Engineer: The binder covers a helical stretch of the target, a phage family protein from Oscillospiraceae, along with the neighbouring loops.

Target sequence: MGLERRIYRFVDSGSDPIGIFISRLEPKMQQKIRTQIKVLTAPQCSFQPPLVKAFRLDRYKGFYELRIRLRQMVRIIFYINTEGDIVLLHGFVKRHERATEQALETARARKLALASGTAGITKLDFISGGDFDAKTL

Starting binder: EEEDENLNFDKEEGEMIASVFASNPELFKKVIIESKIPKKSEKERKKIGKEFGKFNPEAGKLFDEIVKELLQ

Predicted starting complex, target first:
């Protein structure tokens, strides 16, 4: 109700494709992604444009796309699990319309792998480096 | 001057984001801390707060209150 949603990301056999994708983006884009993901965790955040798209086709029902724009159009496909948690599945740069369908197929395969137990999730860490450096004073 | 130093949000996304923050002070405080806003200069902090206020006046007021609390 007034609690923020928990947020996780897909991982597969020690691979962290979401983390790898984000780490390769420009620092300003990384910061904007962190901010918009935190906004997603708020119960007051509606899953609607301009920040979020919900997919209508039956094959992709239940998938959402977080939209982050700077110099690139970054998208992160996610779904909401039965406990109400956000689960990030796949991030990509949208360069053409076919990119979205390809990304949805990847996300769908990853969700199936989670359901079958062949892949897992881990909590998304918003704190860089673990703690504040008190020595900056 | 340079909007790249500010929030990096367009009008529509800025209004939605600011509205969420205005409605969720605890989340806003976490974002302010994690974005290292208290460590920025007073001039930069005031510029950021003014930008939030342009998107949502309540968010701008809340930003100023949270920053004041964190700096005491």
């Amino acid at each position: 109700m007034g609690l923020e949603r928990r947020i996780y990301r897909f991982v597969d056999s020690g691979s962290d494709p979401i983390g790898i994708f984000i780490s390769r983006l420009e620092p300003k884009m990384q910061q904007k992604i962190r901010t918009q993901i935190k906004v997603l965790t708020a119960p007051q955040c509606s899953f609607q444009p301009p920040l979020v798209k919900a997919f209508r086709l039956d094959r992709y029902k239940g998938f959402y796309e977080l939209r982050i724009r700077l110099r690139q159009m970054v998208r992160i496909i996610f779904y909401i699990n039965t406990e109400g948690d956000i689960v990030l599945l796949h991030g990509f740069v949208k360069r053409h319309e076919r990119a979205t369908e390809q990304a949805l197929e990847t996300a769908r395969a990853r969700k199936l792998a989670l359901a079958s137990g062949t892949a897992g999730i881990t909590k998304l860490d918003f704190i860089s480096g673990g703690d504040f450096d008190a020595k900056t004073l | 001057e340079e909007e790249d130093e500010n929030l990096n949000f367009d009008k529509e996304e800025g209004e939605m984001i600011a509205s969420v923050f205005a409605s969720n002070p605890e989340l806003f405080k976490k974002v302010i801390i994690e974005s290292k806003i208290p460590k920025k200069s007073e001039k930069e902090r005031k510029k950021i707060g003014k930008e939030f206020g342009k998107f949502n006046p309540e968010a701008g007021k809340l930003f100023d209150e949270i920053v004041k609390e964190l700096l005491q």

What is that surface like?

Analyst: The target offers positive charges at K32 and K38 and nonpolar patches at V39, P50 and L51. All structures and outcomes here are computed, so experiments could tell a different story.

Engineer: The first mutant combines F9L and M16N. Binder F9 rests on target K32 and T35, and M16 on target P50 and L51.

Analyst: It scores below the start, which we keep. N16 retains those neighbours, but L9 only grazes target R69, the binder shifts, and its N8 loses contact. Reduced nonpolar surface may be responsible, though neither change is isolated.

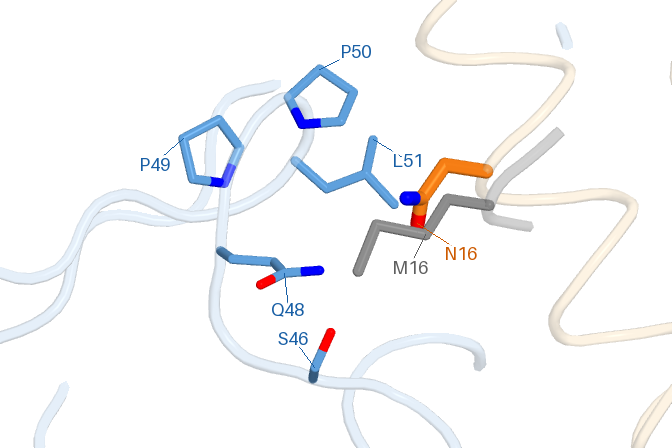
M16N beside target P50 and L51, with the old side chain gray, the new one orange and target residues blue. Throughout, dashed lines are the polar contacts of just the one model drawn; the text counts only contacts that most of the models share.

Engineer: What about K39E? This binder loop lysine has no stable target contact.

Analyst: The mutant scores about level with the start and is not kept. The glutamate finds no lasting partner either, which probably explains the indifference to charge.

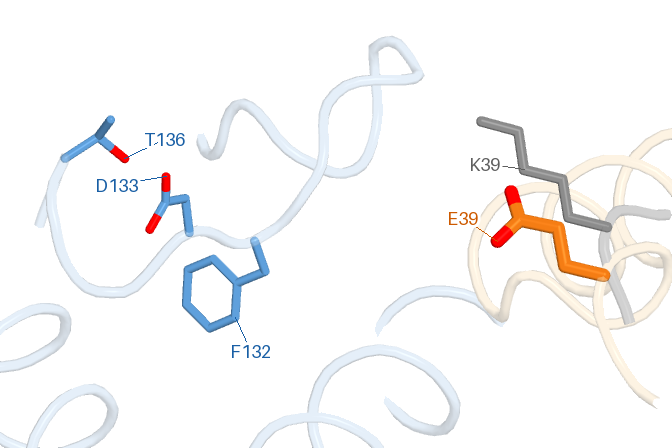
K39E with target F132, D133 and T136.

Engineer: And L27E with E34Q? In the binder's second helix, L27 leans on target K38 and E34 forms a salt bridge with it.

Analyst: That scores far below the start, with no reliable placement of the binder. Giving up both a nonpolar contact and a charge pair at one lysine may be too much.

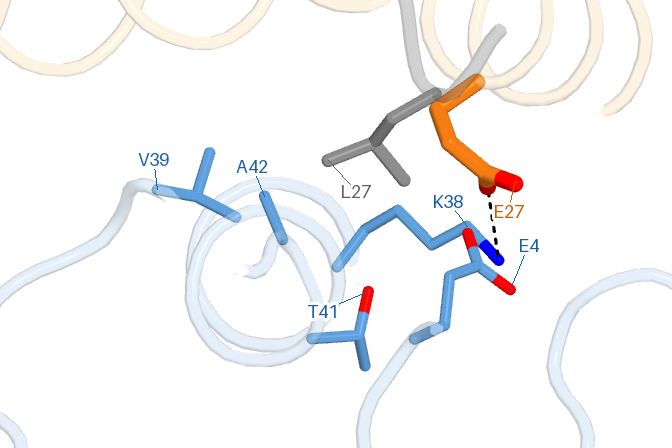
L27E with target E4, K38 and A42.

Engineer: Suppose that bridging glutamate is shortened instead, with E34D.

Analyst: This scores above the start and becomes the best design so far. Binder D34 bridges to both R34 and K38 of the target and lies against K38. The shorter side chain seems to position its charge to serve both.

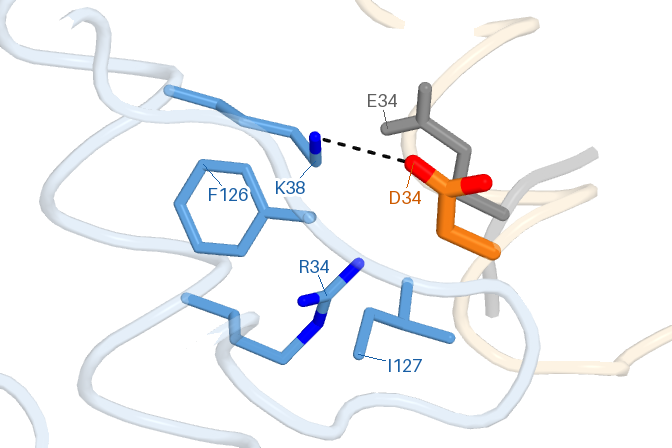
E34D with target R34 and K38.

Engineer: Next come M16L and D34N, at the binder's contact with target P50 and L51 and at that double salt bridge.

Analyst: The pair scores far below the best design so far. Neutral N34 loses both bridges, L16 keeps only L51, and binder S23 and S35 lose hydrogen bonds. The missing charge is a plausible cause, but the leucine could contribute.

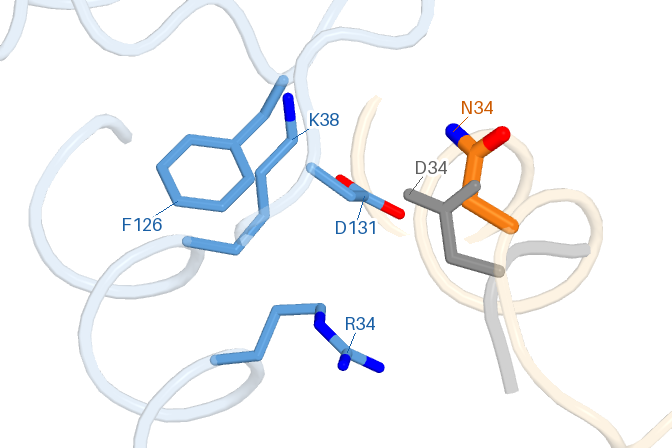
D34N with target R34, K38, F126 and D131.

Engineer: How does N8E fare? This binder loop asparagine makes a backbone hydrogen bond with target K32 and touches target L70.

Analyst: It scores below the best design so far. E8 has no lasting contact, the binder shifts, and its F9 leaves K32. The longer side chain may fit this loop poorly.

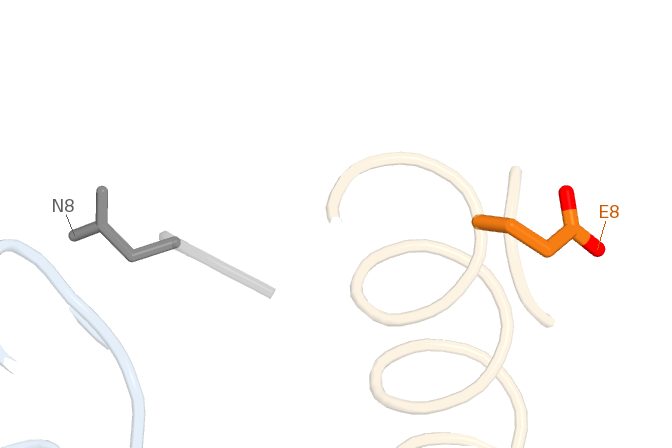
N8E, with the old binder overlaid on the new pose and no target residue close enough to draw.

Engineer: And F21Y, in the binder's first helix, where the ring sits against target V39?

Analyst: The mutant scores far below the best design so far, and its binding position is uncertain. The added hydroxyl may lack room or a hydrogen-bond partner in this nonpolar spot.

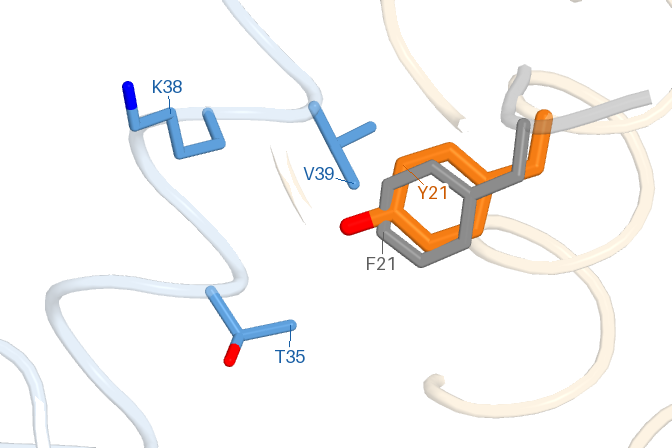
F21Y with target T35, K38 and V39.

Engineer: What of N6V with L7F? Neither binder loop residue has a consistent target contact.

Analyst: Together they score above the best design so far, and both join D34. F7 settles against target T35, while V6 just brushes target Q31. The ring's new contact may help secure the loop, although the credit cannot be divided.

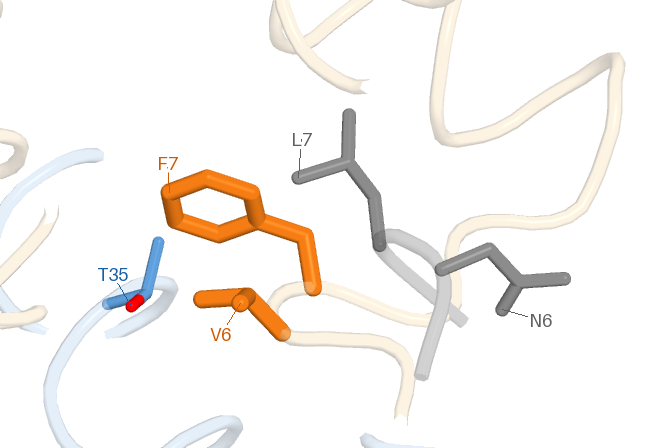
L7F and N6V with target T35.

Engineer: Now K39A, at the binder lysine without a regular partner.

Analyst: It scores roughly the same as the best design so far, so lysine stays. Like glutamate, alanine makes no stable contact, suggesting this position contributes little.

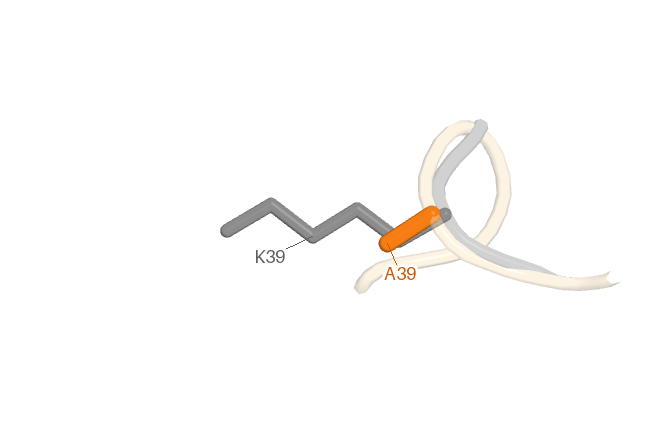
K39A, with no target residue near enough to draw.

Engineer: What happens with S23T and L27M? Binder S23 touches target Q44 and shares a backbone hydrogen bond with it, while L27 lies on target K38.

Analyst: This mutant scores below the best design so far. M27 adds contacts with target E4 and A42, but T23 hardly reaches Q44. Two salt bridges also vanish, binder K30 to target E4 and binder D34 to target K38. Those losses probably outweigh the added packing.

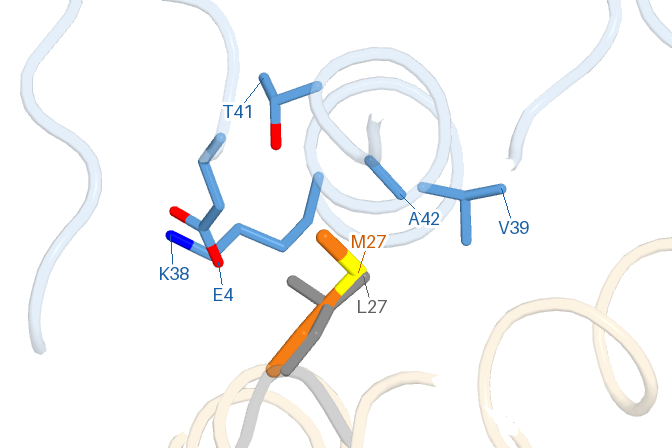
L27M with target E4, K38 and A42.

Engineer: Then N8D with L27V, altering the binder's contacts with target K32 and L70 and with target K38?

Analyst: They score about even with the best design so far and are not adopted. D8 preserves the asparagine's contacts and adds a salt bridge to target K28, so length rather than charge may have been glutamate's problem. V27 touches target E4, K38 and A42, but binder S23 loses its hydrogen bond. Gains and losses may cancel.

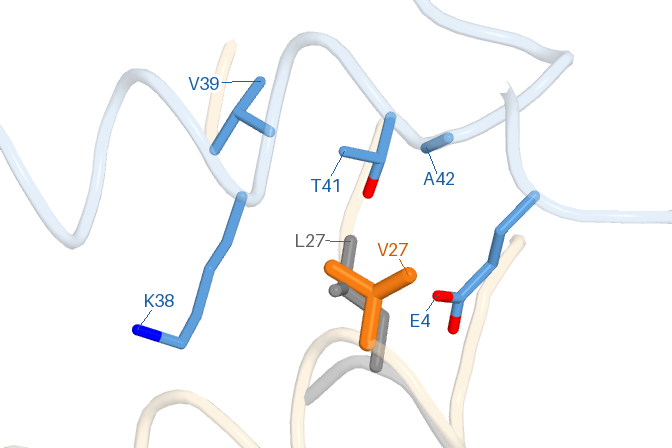
L27V with target E4, K38 and A42.

Engineer: In the best design so far, binder loop residue D10 forms a salt bridge with target R69. What does D10F do?

Analyst: It scores far below that design. The ring lies against R69, but the binder shifts and its F7 and N8 lose their contacts. The charge pair seems to help hold the whole loop in place.

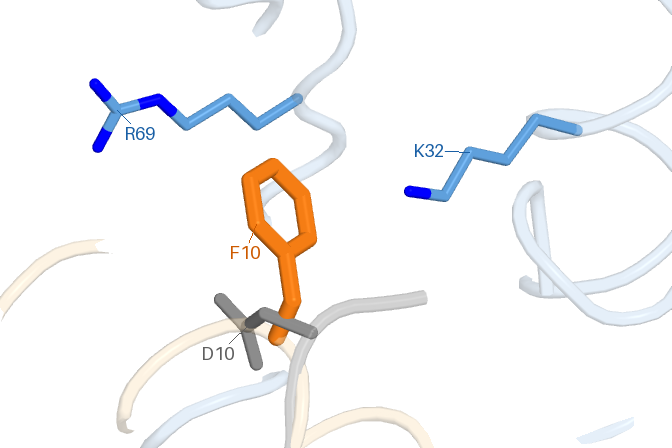
D10F with target K32 and R69.

Engineer: And S35N? This serine in the binder's second helix hydrogen-bonds to target Q31.

Analyst: That scores above the best design so far and is carried forward. Binder N35 hydrogen-bonds to both Q31 and T35 of the target and also rests against Q31. The amide's longer reach and two polar groups probably let it link them.

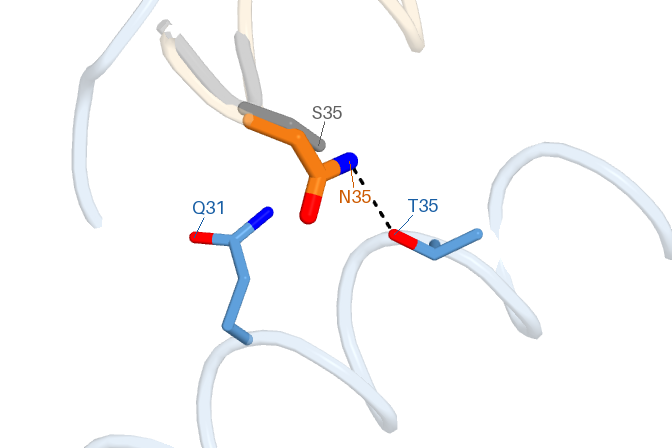
S35N with target Q31 and T35.

Engineer: Consider E13R with N24K. Binder E13 pairs with the charge of target K32, and N24 touches and hydrogen-bonds to target Q44.

Analyst: The combination scores far below the best design so far. R13 reaches target P50 and L51, but gives up the salt bridge and approaches the positive target R69. K24 touches Q44 without the hydrogen bond. Repulsion and lost polar bonds could both matter.

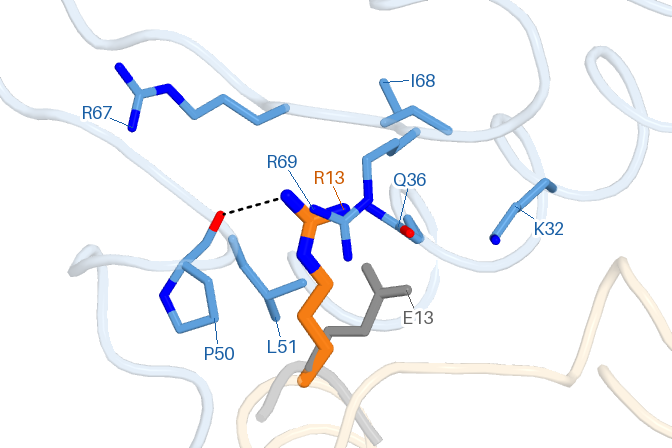
E13R with target K32, P50, L51 and R69.

Engineer: What about E3M with D34W? Binder E3 touches target K28 and makes a backbone hydrogen bond there. D34 now has hydrogen bonds to target Q31 and the G129 backbone, besides its two salt bridges.

Analyst: This scores far below the best design so far, with no dependable bound arrangement. Bulky, neutral tryptophan seems a poor substitute in that polar network, though the methionine's share is unknown.

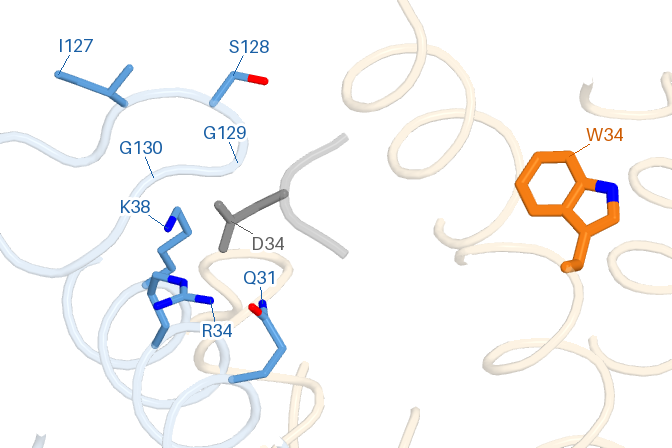
D34W, overlaid on the earlier design's pose, with target Q31, R34, K38 and G129.

Engineer: And N24P, where the loop between the binder's first two helices hydrogen-bonds to target Q44?

Analyst: It scores far below the best design so far, and the binder's placement becomes uncertain. Proline cannot donate a hydrogen bond, and its rigid ring may distort the turn.

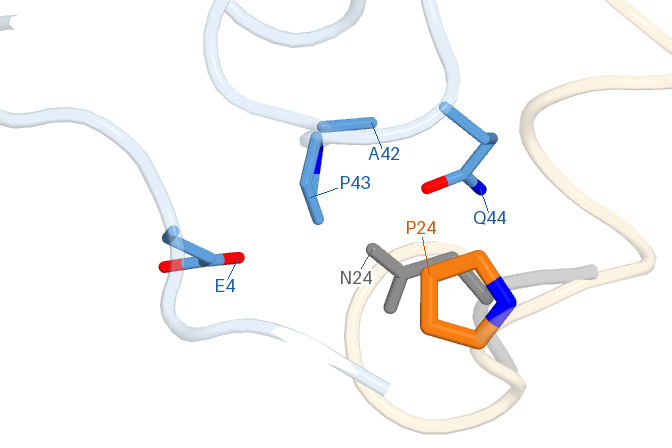
N24P with target A42, P43 and Q44.

Engineer: Which design is best overall?

Analyst: The one carrying N6V, L7F, E34D and S35N. It scores far above the start, with a confidently predicted interface.

Final binder: EEEDEVFNFDKEEGEMIASVFASNPELFKKVIIDNKIPKKSEKERKKIGKEFGKFNPEAGKLFDEIVKELLQ

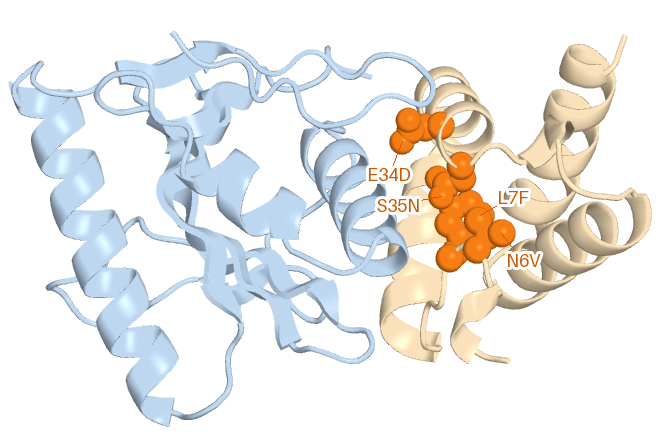
The final complex, with the target pale blue, the binder pale orange and side chains that differ from the start as orange spheres.

Engineer: So what does this target want from a binder?

Analyst: The predictions favor acidic groups facing its positive charges: binder D10 at target R69, E13 at target K32, and the short D34 at target R34 and K38. They favor binder amides at N35, for target Q31 and T35, and at N24, for target Q44, with a short side chain at binder position 8.

Nonpolar packing comes from binder M16, I17, V20 and F21 over target V39, P50 and L51, from L27 on target K38, and from F7 and F9 on target T35 and K32. Binder position 39 appears tolerant.

The predictions argue against glutamate at binder position 8, phenylalanine at 10, tyrosine at 21 and proline at 24. Removing the negative charge at 13 or 34 also looks costly, though that evidence comes only from paired changes.